Engineer: The target is the Transcription regulator PadR N-terminal domain-containing protein from the Terrabacteria group: MVQKRELIKGNSDSLLLCLLAQQAMYGYQIIKELEKRSQGYFQFKEGTLYPALHRLEKAGLIIGKWQMLANGRPRRYYHLTAKGHAKLSTERVQWQDFINAVNLILQPAEI

The starting nanobody, numbered sequentially along the chain, is: QVQLQESGGGLVQPGGSLRLSCAASGTLSRIKSLGWYRQAPGKERELVASIDGSGFGAYAESVEGRFTISRDNVKNTLYLQMNSLKPEDTAMYYCRDLLGTSWGQGTQVTVSS

A model of the two together, with the target as the first chain:
Amino acid sequence: MVQKRELIKGNSDSLLLCLLAQQAMYGYQIIKELEKRSQGYFQFKEGTLYPALHRLEKAGLIIGKWQMLANGRPRRYYHLTAKGHAKLSTERVQWQDFINAVNLILQPAEI
Amino acid sequence: QVQLQESGGGLVQPGGSLRLSCAASGTLSRIKSLGWYRQAPGKERELVASIDGSGFGAYAESVEGRFTISRDNVKNTLYLQMNSLKPEDTAMYYCRDLLGTSWGQGTQVTVSS
């Protein structure tokens, strides 16, 4: 059985791309949003997050830009590129097909 | 579910401009990731522009500097302003919820030299 950490590792790119497709975010914001939207299931740490962000930026799927917060602290906001959107679109179709197949087997037909 | 309908395509000379429209049947602001794809004859569909919930536009290299994506949540419309059009921009153009799965009928843009 795949442990929770291995599921997170195998799916982190898709989770990050999906969040950033909706809104630009800086690193800590991404961590908090993943935790919030997953009701605590995804608890990324900076040691996991930033290597994934660097990999995605090197692949041209996201781009970081510096921006000042209201309190004067600079933050690197990440934006999804057009290439990143295209990658995400492909992955979402594949993921939806997988979920549908699993649901047909694990969830009995609707009463 | 929000339906999206493309319009504004047509025939234009090289160097010309067109503005494509994408009308939403529901509340456009609920869709956080919107974009325009195009498909030229004999080619695969490609994403040419996207806009996120922050209003950040991202563009394919082939159109950067010439195309501008924008949204008007009051009019429930997504736009693609296309300037300095080239024959290579000839394609069927589709607007889309980038996190959705459906496609519209598209609007044809033809740039004839």
């Amino acid at each position: 059985m795949v442990q929770k950490r291995e599921l997170i590792k195998g799916n982190s790119d898709s989770l990050l791309l999906c969040l950033l497709a909706q809104q630009a975010m800086y690193g800590y914001q991404i961590i908090k949003e993943l935790e919030k939207r997953s009701q605590g299931y995804f608890q990324f740490k900076e040691g996991t997050l930033y290597p994934a962000l660097h990999r995605l930026e090197k692949a041209g799927l996201i781009i970081g830009k510096w921006q000042m917060l209201a309190n004067g602290r600079p933050r690197r906001y990440y934006h999804l590129t057009a290439k990143g959107h295209a990658k995400l679109s492909t992955e979402r179709v594949q993921w939806q097909d997988f979920i549908n197949a699993v649901n047909l087997i694990l969830q009995p037909a609707e009463i | 579910q929000v339906q999206l309908q493309e319009s504004g395509g047509g025939l234009v000379q090289p160097g010309g401009s067109l503005r494509l429209s994408c009308a939403a049947s529901g509340t456009l602001s609920r869709i956080k990731s919107l974009g325009w794809y195009r498909q030229a004859p004999g080619k695969e569909r490609e994403l040419v522009a996207s806009i996120d919930g922050s209003g950040f536009g991202a563009y394919a290299e082939s159109v950067e500097g010439r195309f501008t994506i924008s949204r008007d949540n009051v009019k429930n419309t997504l736009y693609l302003q296309m300037n300095s059009l080239k024959p290579e921009d000839t394609a069927m153009y589709y607007c889309r919820d980038l996190l959705g799965t459906s496609w519209g009928q598209g609007t044809q843009v033809t740039v004839s030299s």

Analyst: All structures and outcomes here come from computation rather than measurement.

Engineer: Does the binder swap Asp52→Trp undermine what the starting design does against the target?

Analyst: Yes, it is predicted to weaken binding. Asp52, in CDR2, only grazes target residues Leu20 through Ala24 and His79. With tryptophan, no reliable placement emerges, perhaps because the large ring lacks room. The starting design remains the running best.

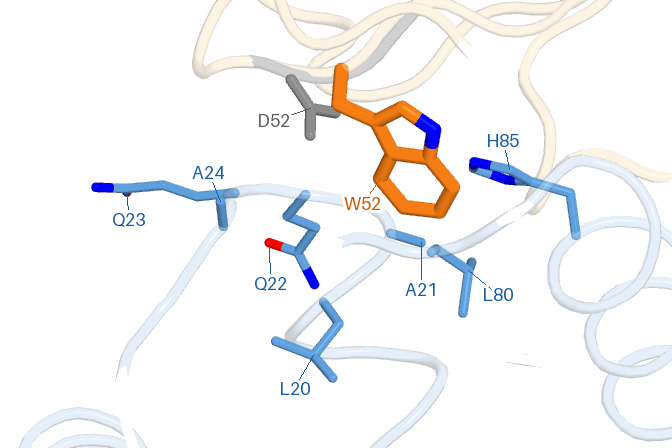
Asp52→Trp overlaid on the earlier pose near target Leu20 through Ala24, with the old side chain gray, the new one orange and target residues blue. The close-ups each come from a single predicted structure, whose polar contacts are dashed; some don't hold up in repeat predictions, and the text doesn't count them.

Engineer: How does Leu98→Asn change affinity?

Analyst: It raises predicted affinity and becomes the running best. In CDR3, Leu98 rests against target His85, whereas asparagine only skims His85 and Arg92. Binder Leu99 trades target Leu88 for Cys18, and binder Ser33 and Ser50 lose their hydrogen bonds to His85. These contacts don't readily explain the gain.

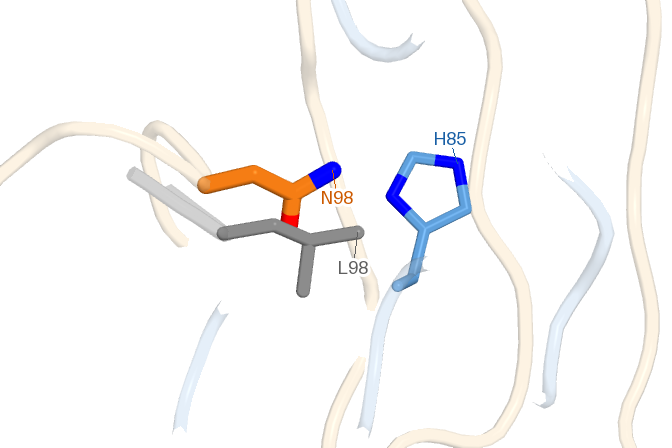
Leu98→Asn beside target His85.

Engineer: Does Ile31→Ala/Ser50→Tyr weaken the interaction?

Analyst: Yes, the modelled interaction weakens sharply, with no dependable binding arrangement. Ile31 in CDR1 has no consistent target contact, while Ser50 in CDR2 lies against target His85. Tyrosine might crowd that helix, but this pair doesn't separate the swaps.

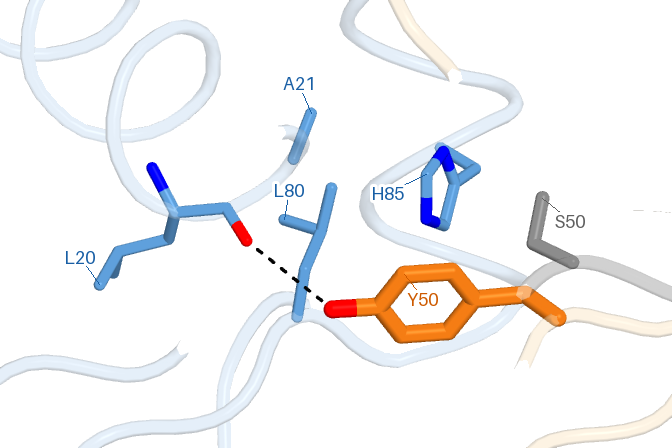
Ser50→Tyr near target Leu20, Ala21, Leu80 and His85.

Engineer: Does Lys32→Asn/Ser54→Lys/Leu99→Val push affinity up or down?

Analyst: Up, by prediction, and all three carry forward. In CDR2, Ser54's hydrogen bond to the target Ala24 backbone gives way to lysine lying along the target's strand residues Gln67, Tyr77 and His79. Asn32 in CDR1 only brushes target Gln22, which Lys32 pressed against. Val99 keeps target Gln22 but gives up Cys18 and Arg92.

The pose shifts too. Binder Ile31 reaches target Gln23, and binder Asp52 meets target Ala24. Binder Ser33 leaves target Ala21 and takes over binder Gly53's backbone hydrogen bond with target Gln22. Lysine's reach may help, but no swap earns individual credit.

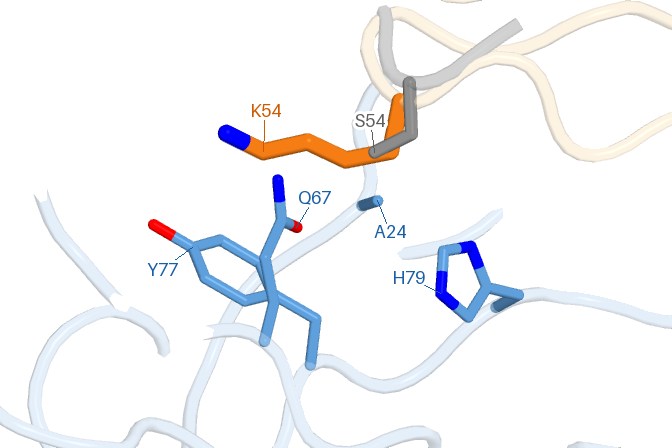
Ser54→Lys near target Ala24, Gln67, Tyr77 and His79, with the old binder overlaid on the new pose.

Engineer: With Ser33→Ala/Asn98→Gln, is binding tightened or loosened?

Analyst: Greatly loosened, the prediction suggests, and the binder's position becomes uncertain. In the running best, Ser33 sits against target Gln22, bonded backbone to backbone, and Asn98 hydrogen-bonds to the target Ala21 backbone. Alanine could keep a backbone bond, while glutamine's extra length might misplace its amide, though either swap could be responsible.

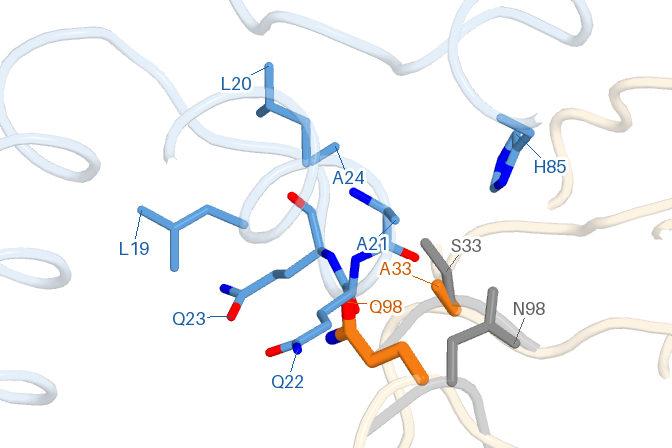
Ser33→Ala/Asn98→Gln overlaid on the earlier pose near target Ala21, Gln22 and His85.

Engineer: Does Ala58→Thr/Val99→Tyr undermine what the running best does well?

Analyst: Yes, predicted binding suffers badly, and no credible complex emerges. Ala58 in CDR2 nestles against target Thr81 and Ala82, and Val99 against target Gln22. Both swaps add bulk, which one or both sites may be unable to accept.

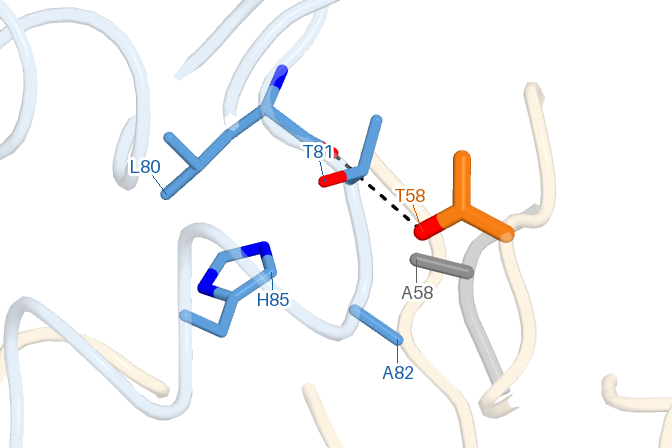
Ala58→Thr near target Thr81, Ala82 and His85.

Engineer: What does Asn32→Lys/Asp52→Ser/Asn98→Leu do to affinity?

Analyst: It probably lowers it a great deal, leaving the modelled placement unresolved. Asn32 has little contact to lose, but Asp52 touches target Ala24 and hydrogen-bonds to target His79. Serine may be too short for that bond, and leucine's side chain cannot replace Asn98's bond to target Ala21.

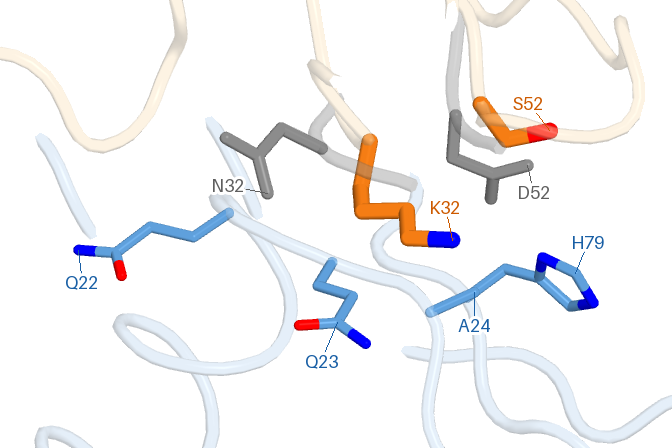
Asn32→Lys/Asp52→Ser overlaid on the earlier pose near target Gln22, Ala24 and His79.

Engineer: Is the interaction weakened by Asp52→Thr/Lys54→Arg?

Analyst: Yes, severely in the prediction, which offers no trustworthy arrangement. Arginine keeps the length and charge that Lys54 brings to the target's strands, whereas threonine removes the carboxylate facing target His79. That makes position 52 the likelier cause, though it isn't isolated.

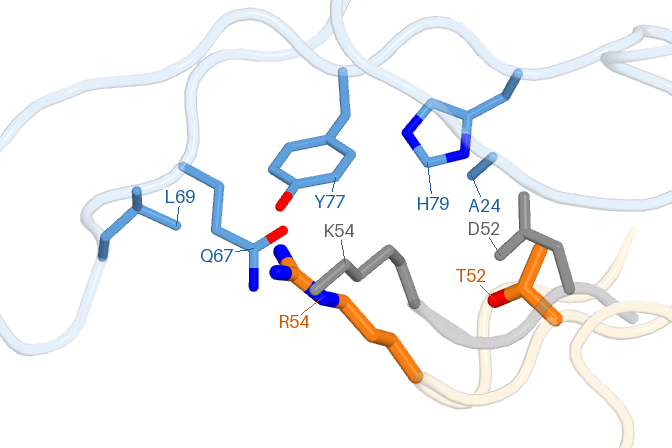
Asp52→Thr/Lys54→Arg overlaid on the earlier pose near target Ala24, Gln67, Tyr77 and His79.

Engineer: Which way does Asp52→Tyr push affinity?

Analyst: Far down, computationally, with no settled pose. This swap alone removes the aspartate that fits against target Ala24 and bonds to His79. Since replacements both large and small have fared poorly, I infer that the site favors a short, acidic hydrogen-bond acceptor.

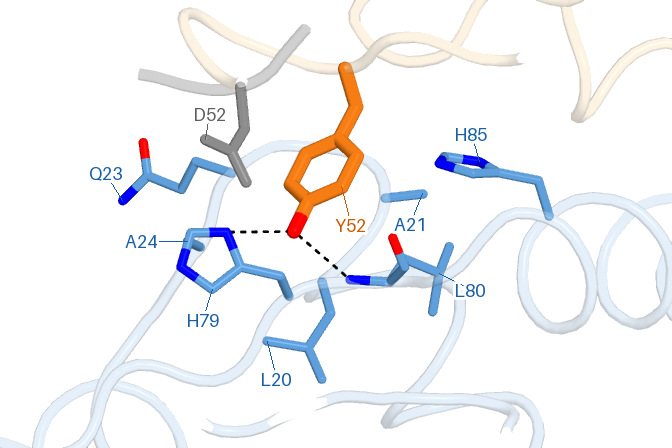
Asp52→Tyr near target Gln23, Ala24 and His79.

Engineer: Does Ser50→Tyr on its own tighten or loosen binding?

Analyst: It loosens predicted binding drastically, and the binder finds no convincing position. Serine fits against target His85, where an aromatic ring probably cannot. This swap could therefore account for the earlier loss when it accompanied Ile31→Ala.

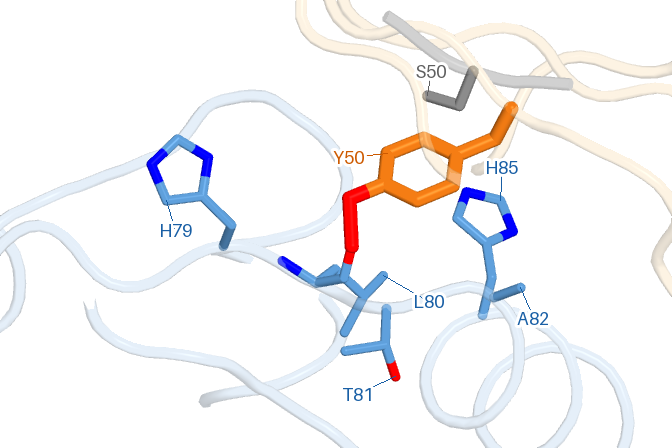
Ser50→Tyr near target His79, Thr81 and His85.

Engineer: Does Lys54→Glu/Ala58→Ser undercut the running best?

Analyst: Yes, heavily, according to the prediction. Glu54 gains a hydrogen bond to target Gln67 and still touches His79, but loses Tyr77. Ser58 keeps alanine's contacts with target Thr81 and Ala82. The lost ring contact, the negative charge or a poorly accommodated hydroxyl might outweigh the new bond.

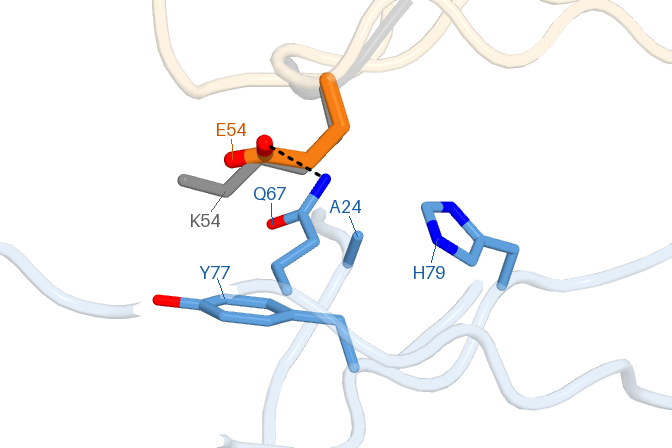
Lys54→Glu near target Gln67, Tyr77 and His79.

Engineer: How does Lys54→Gln affect affinity?

Analyst: Predicted affinity stays about the same, so the running best keeps lysine. Glutamine lets go of target Gln67 but still lies against Tyr77 and His79. Positive charge therefore seems dispensable here, and covering those two rings may matter more.

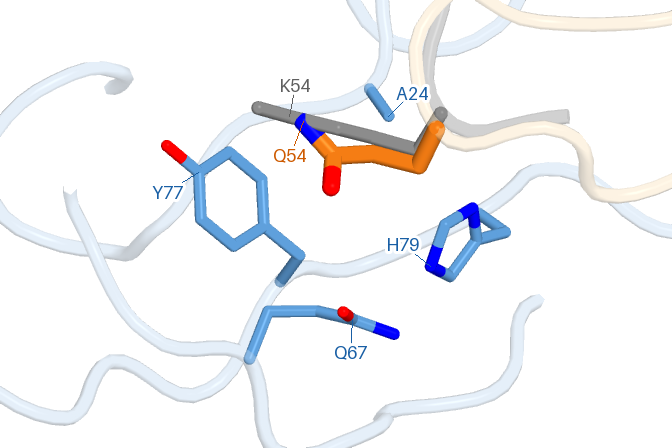
Lys54→Gln near target Gln67, Tyr77 and His79.

Engineer: Does Asp52→Gly/Phe56→Leu/Ala58→Leu weaken the interaction?

Analyst: Yes, the computed interaction is far weaker, with no well-defined complex. Glycine removes Asp52's bond to target His79. Leu56 replaces the CDR2 ring covering target Ile63, Lys65 and His79, and Leu58 adds bulk beside target Thr81 and Ala82. Any of these could hurt.

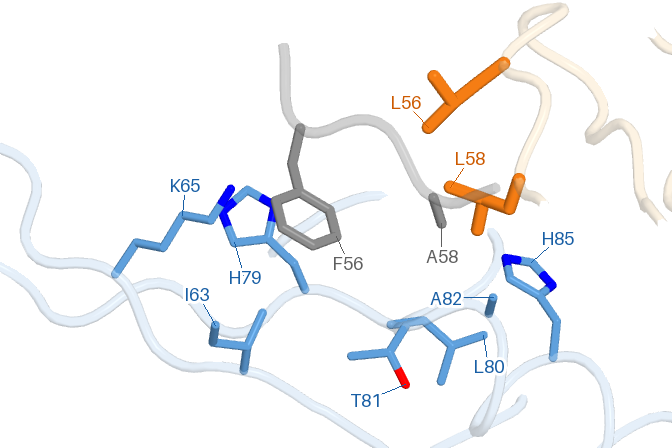
Phe56→Leu/Ala58→Leu near target Ile63, Lys65, His79, Thr81 and Ala82.

Engineer: Would you expect Ile31→Ala/Lys54→Trp to move affinity up or down?

Analyst: Up, in the prediction, making this candidate the running best. The partners are unchanged: Ala31 touches target Gln23, and Trp54 rests on target Gln67, Tyr77 and His79. A broad, rigid ring plausibly covers that aromatic patch better than flexible lysine, although alanine may contribute too.

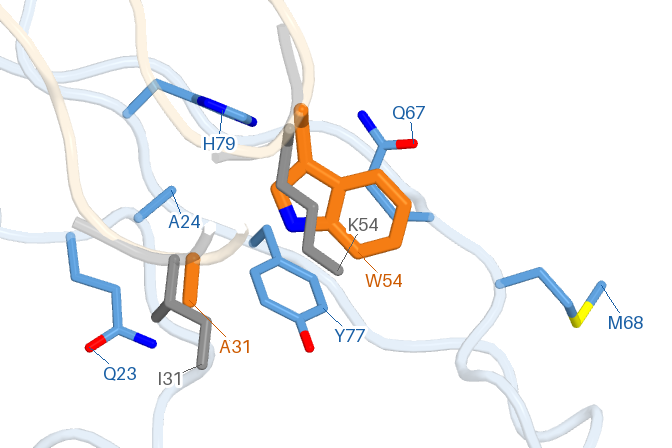
Ile31→Ala/Lys54→Trp near target Gln23, Gln67, Tyr77 and His79.

Engineer: With Ser50→Gly/Phe56→Asn/Ala58→Tyr, is binding tighter or looser?

Analyst: Much looser, as modelled, and the docking becomes unreliable. Glycine removes the side chain beside target His85. Asparagine replaces a ring that now spans target Ile63, Lys65, His79 and Thr81, while tyrosine may overfill the space at target Thr81 and Ala82. Their effects can't be separated.

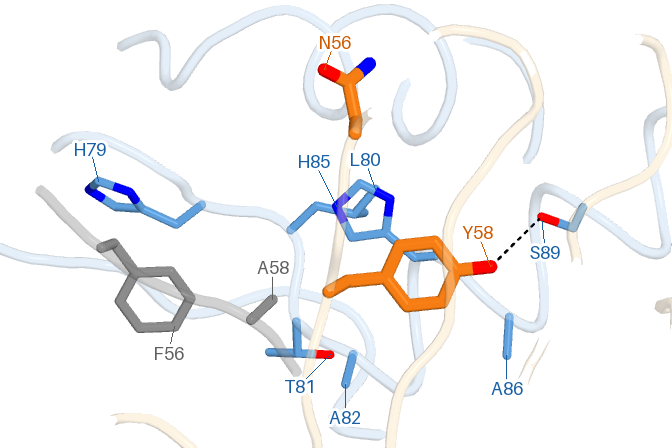
Phe56→Asn/Ala58→Tyr near target His79, Thr81, Ala82 and His85.

Engineer: Does Phe56→Thr undermine the running best?

Analyst: Yes, it is predicted to cost a great deal. Threonine only grazes target Lys65 and His79 and no longer reaches Ile63 or Thr81. Binder Ala31 also loses target Gln23, and binder Asp52 loses target Ala24. Phenylalanine's broad nonpolar face apparently helps seat the wider interface.

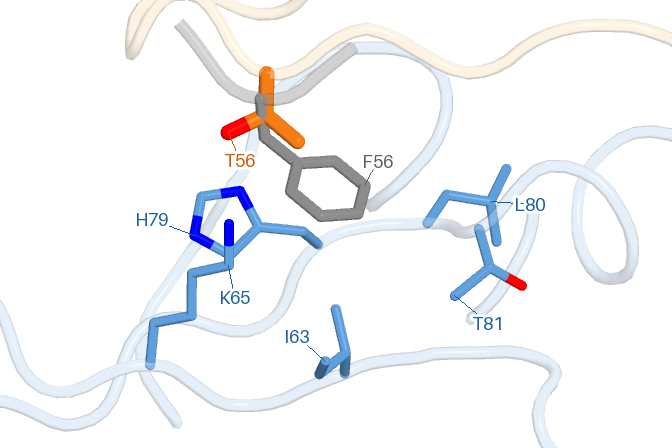
Phe56→Thr near target Ile63, Lys65, His79 and Thr81.

Engineer: How does affinity respond to Ser33→Arg/Phe56→Trp/Asn98→Ser?

Analyst: Expected affinity falls steeply, and no clear binding mode remains. Arginine may crowd Ser33's close approach to target Gln22, and serine may fall short of Asn98's partner, the target Ala21 backbone. Tryptophan enlarges the ring over the target's strands, but its own effect is unclear.

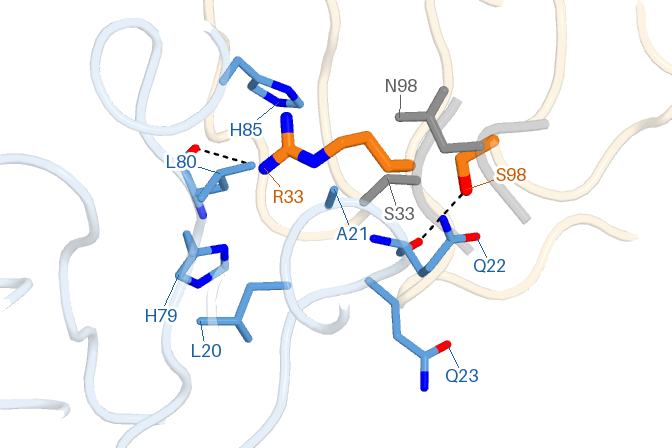
Ser33→Arg/Asn98→Ser near target Ala21, Gln22 and His85.

Engineer: Does Trp54→Glu/Phe56→Trp/Tyr59→Leu weaken the interaction?

Analyst: Yes, the predicted interaction weakens greatly. Glu54 keeps target Gln67 and His79 but loses Tyr77. Trp56 retains phenylalanine's partners and adds target Leu80, while Leu59 in CDR2, like tyrosine, hardly reaches target Ala82. Both glutamate candidates lose Tyr77 and fare badly, which is suggestive, though neither isolates that swap.

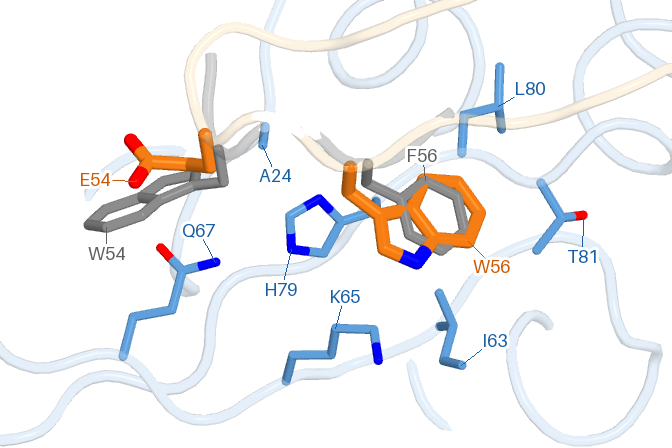
Trp54→Glu/Phe56→Trp near target Lys65, Gln67, His79 and Leu80.

Engineer: Which design is best overall?

Analyst: The one carrying Ile31→Ala/Lys32→Asn/Ser54→Trp/Leu98→Asn/Leu99→Val. It is predicted to bind far better than the start, with moderate confidence in its interface. Its sequence is: QVQLQESGGGLVQPGGSLRLSCAASGTLSRANSLGWYRQAPGKERELVASIDGWGFGAYAESVEGRFTISRDNVKNTLYLQMNSLKPEDTAMYYCRDNVGTSWGQGTQVTVSS

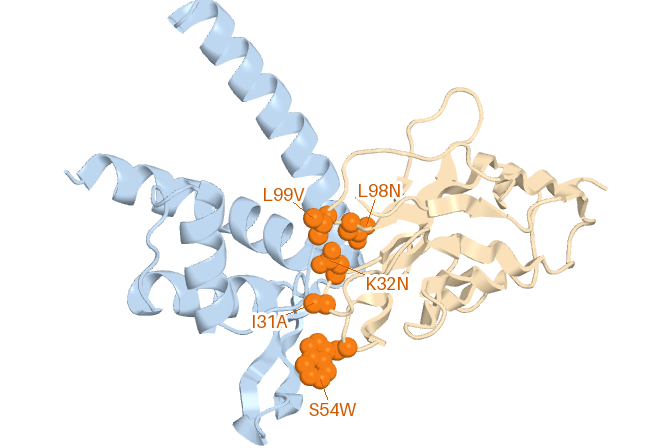
The whole final complex, with the target pale blue, the binder pale orange and side chains that differ from the start as orange spheres.

Engineer: What does this target want from a binder?

Analyst: The predictions favor broad CDR2 side chains over the target's strands: binder Phe56 across Ile63, Lys65, His79 and Thr81, and binder Trp54 across Gln67, Tyr77 and His79. Position 54 also accepts lysine or glutamine, which likewise reach target Tyr77.

They favor short polar partners nearby: binder Asp52 bonding to target His79, binder Asn98 to the target Ala21 backbone, and binder Ser33 to target Gln22 through their backbones. Compact residues complete the fit, with binder Ser50 beside target His85, binder Ala58 at target Thr81 and Ala82, and binder Val99 at target Gln22.

The clearest things to avoid are large rings at binder positions 50 and 52, and shrinking Phe56 to threonine. Glutamate at 54 and extra bulk at 33, 58 or 99 also look unfavorable, though that evidence comes only from combined swaps.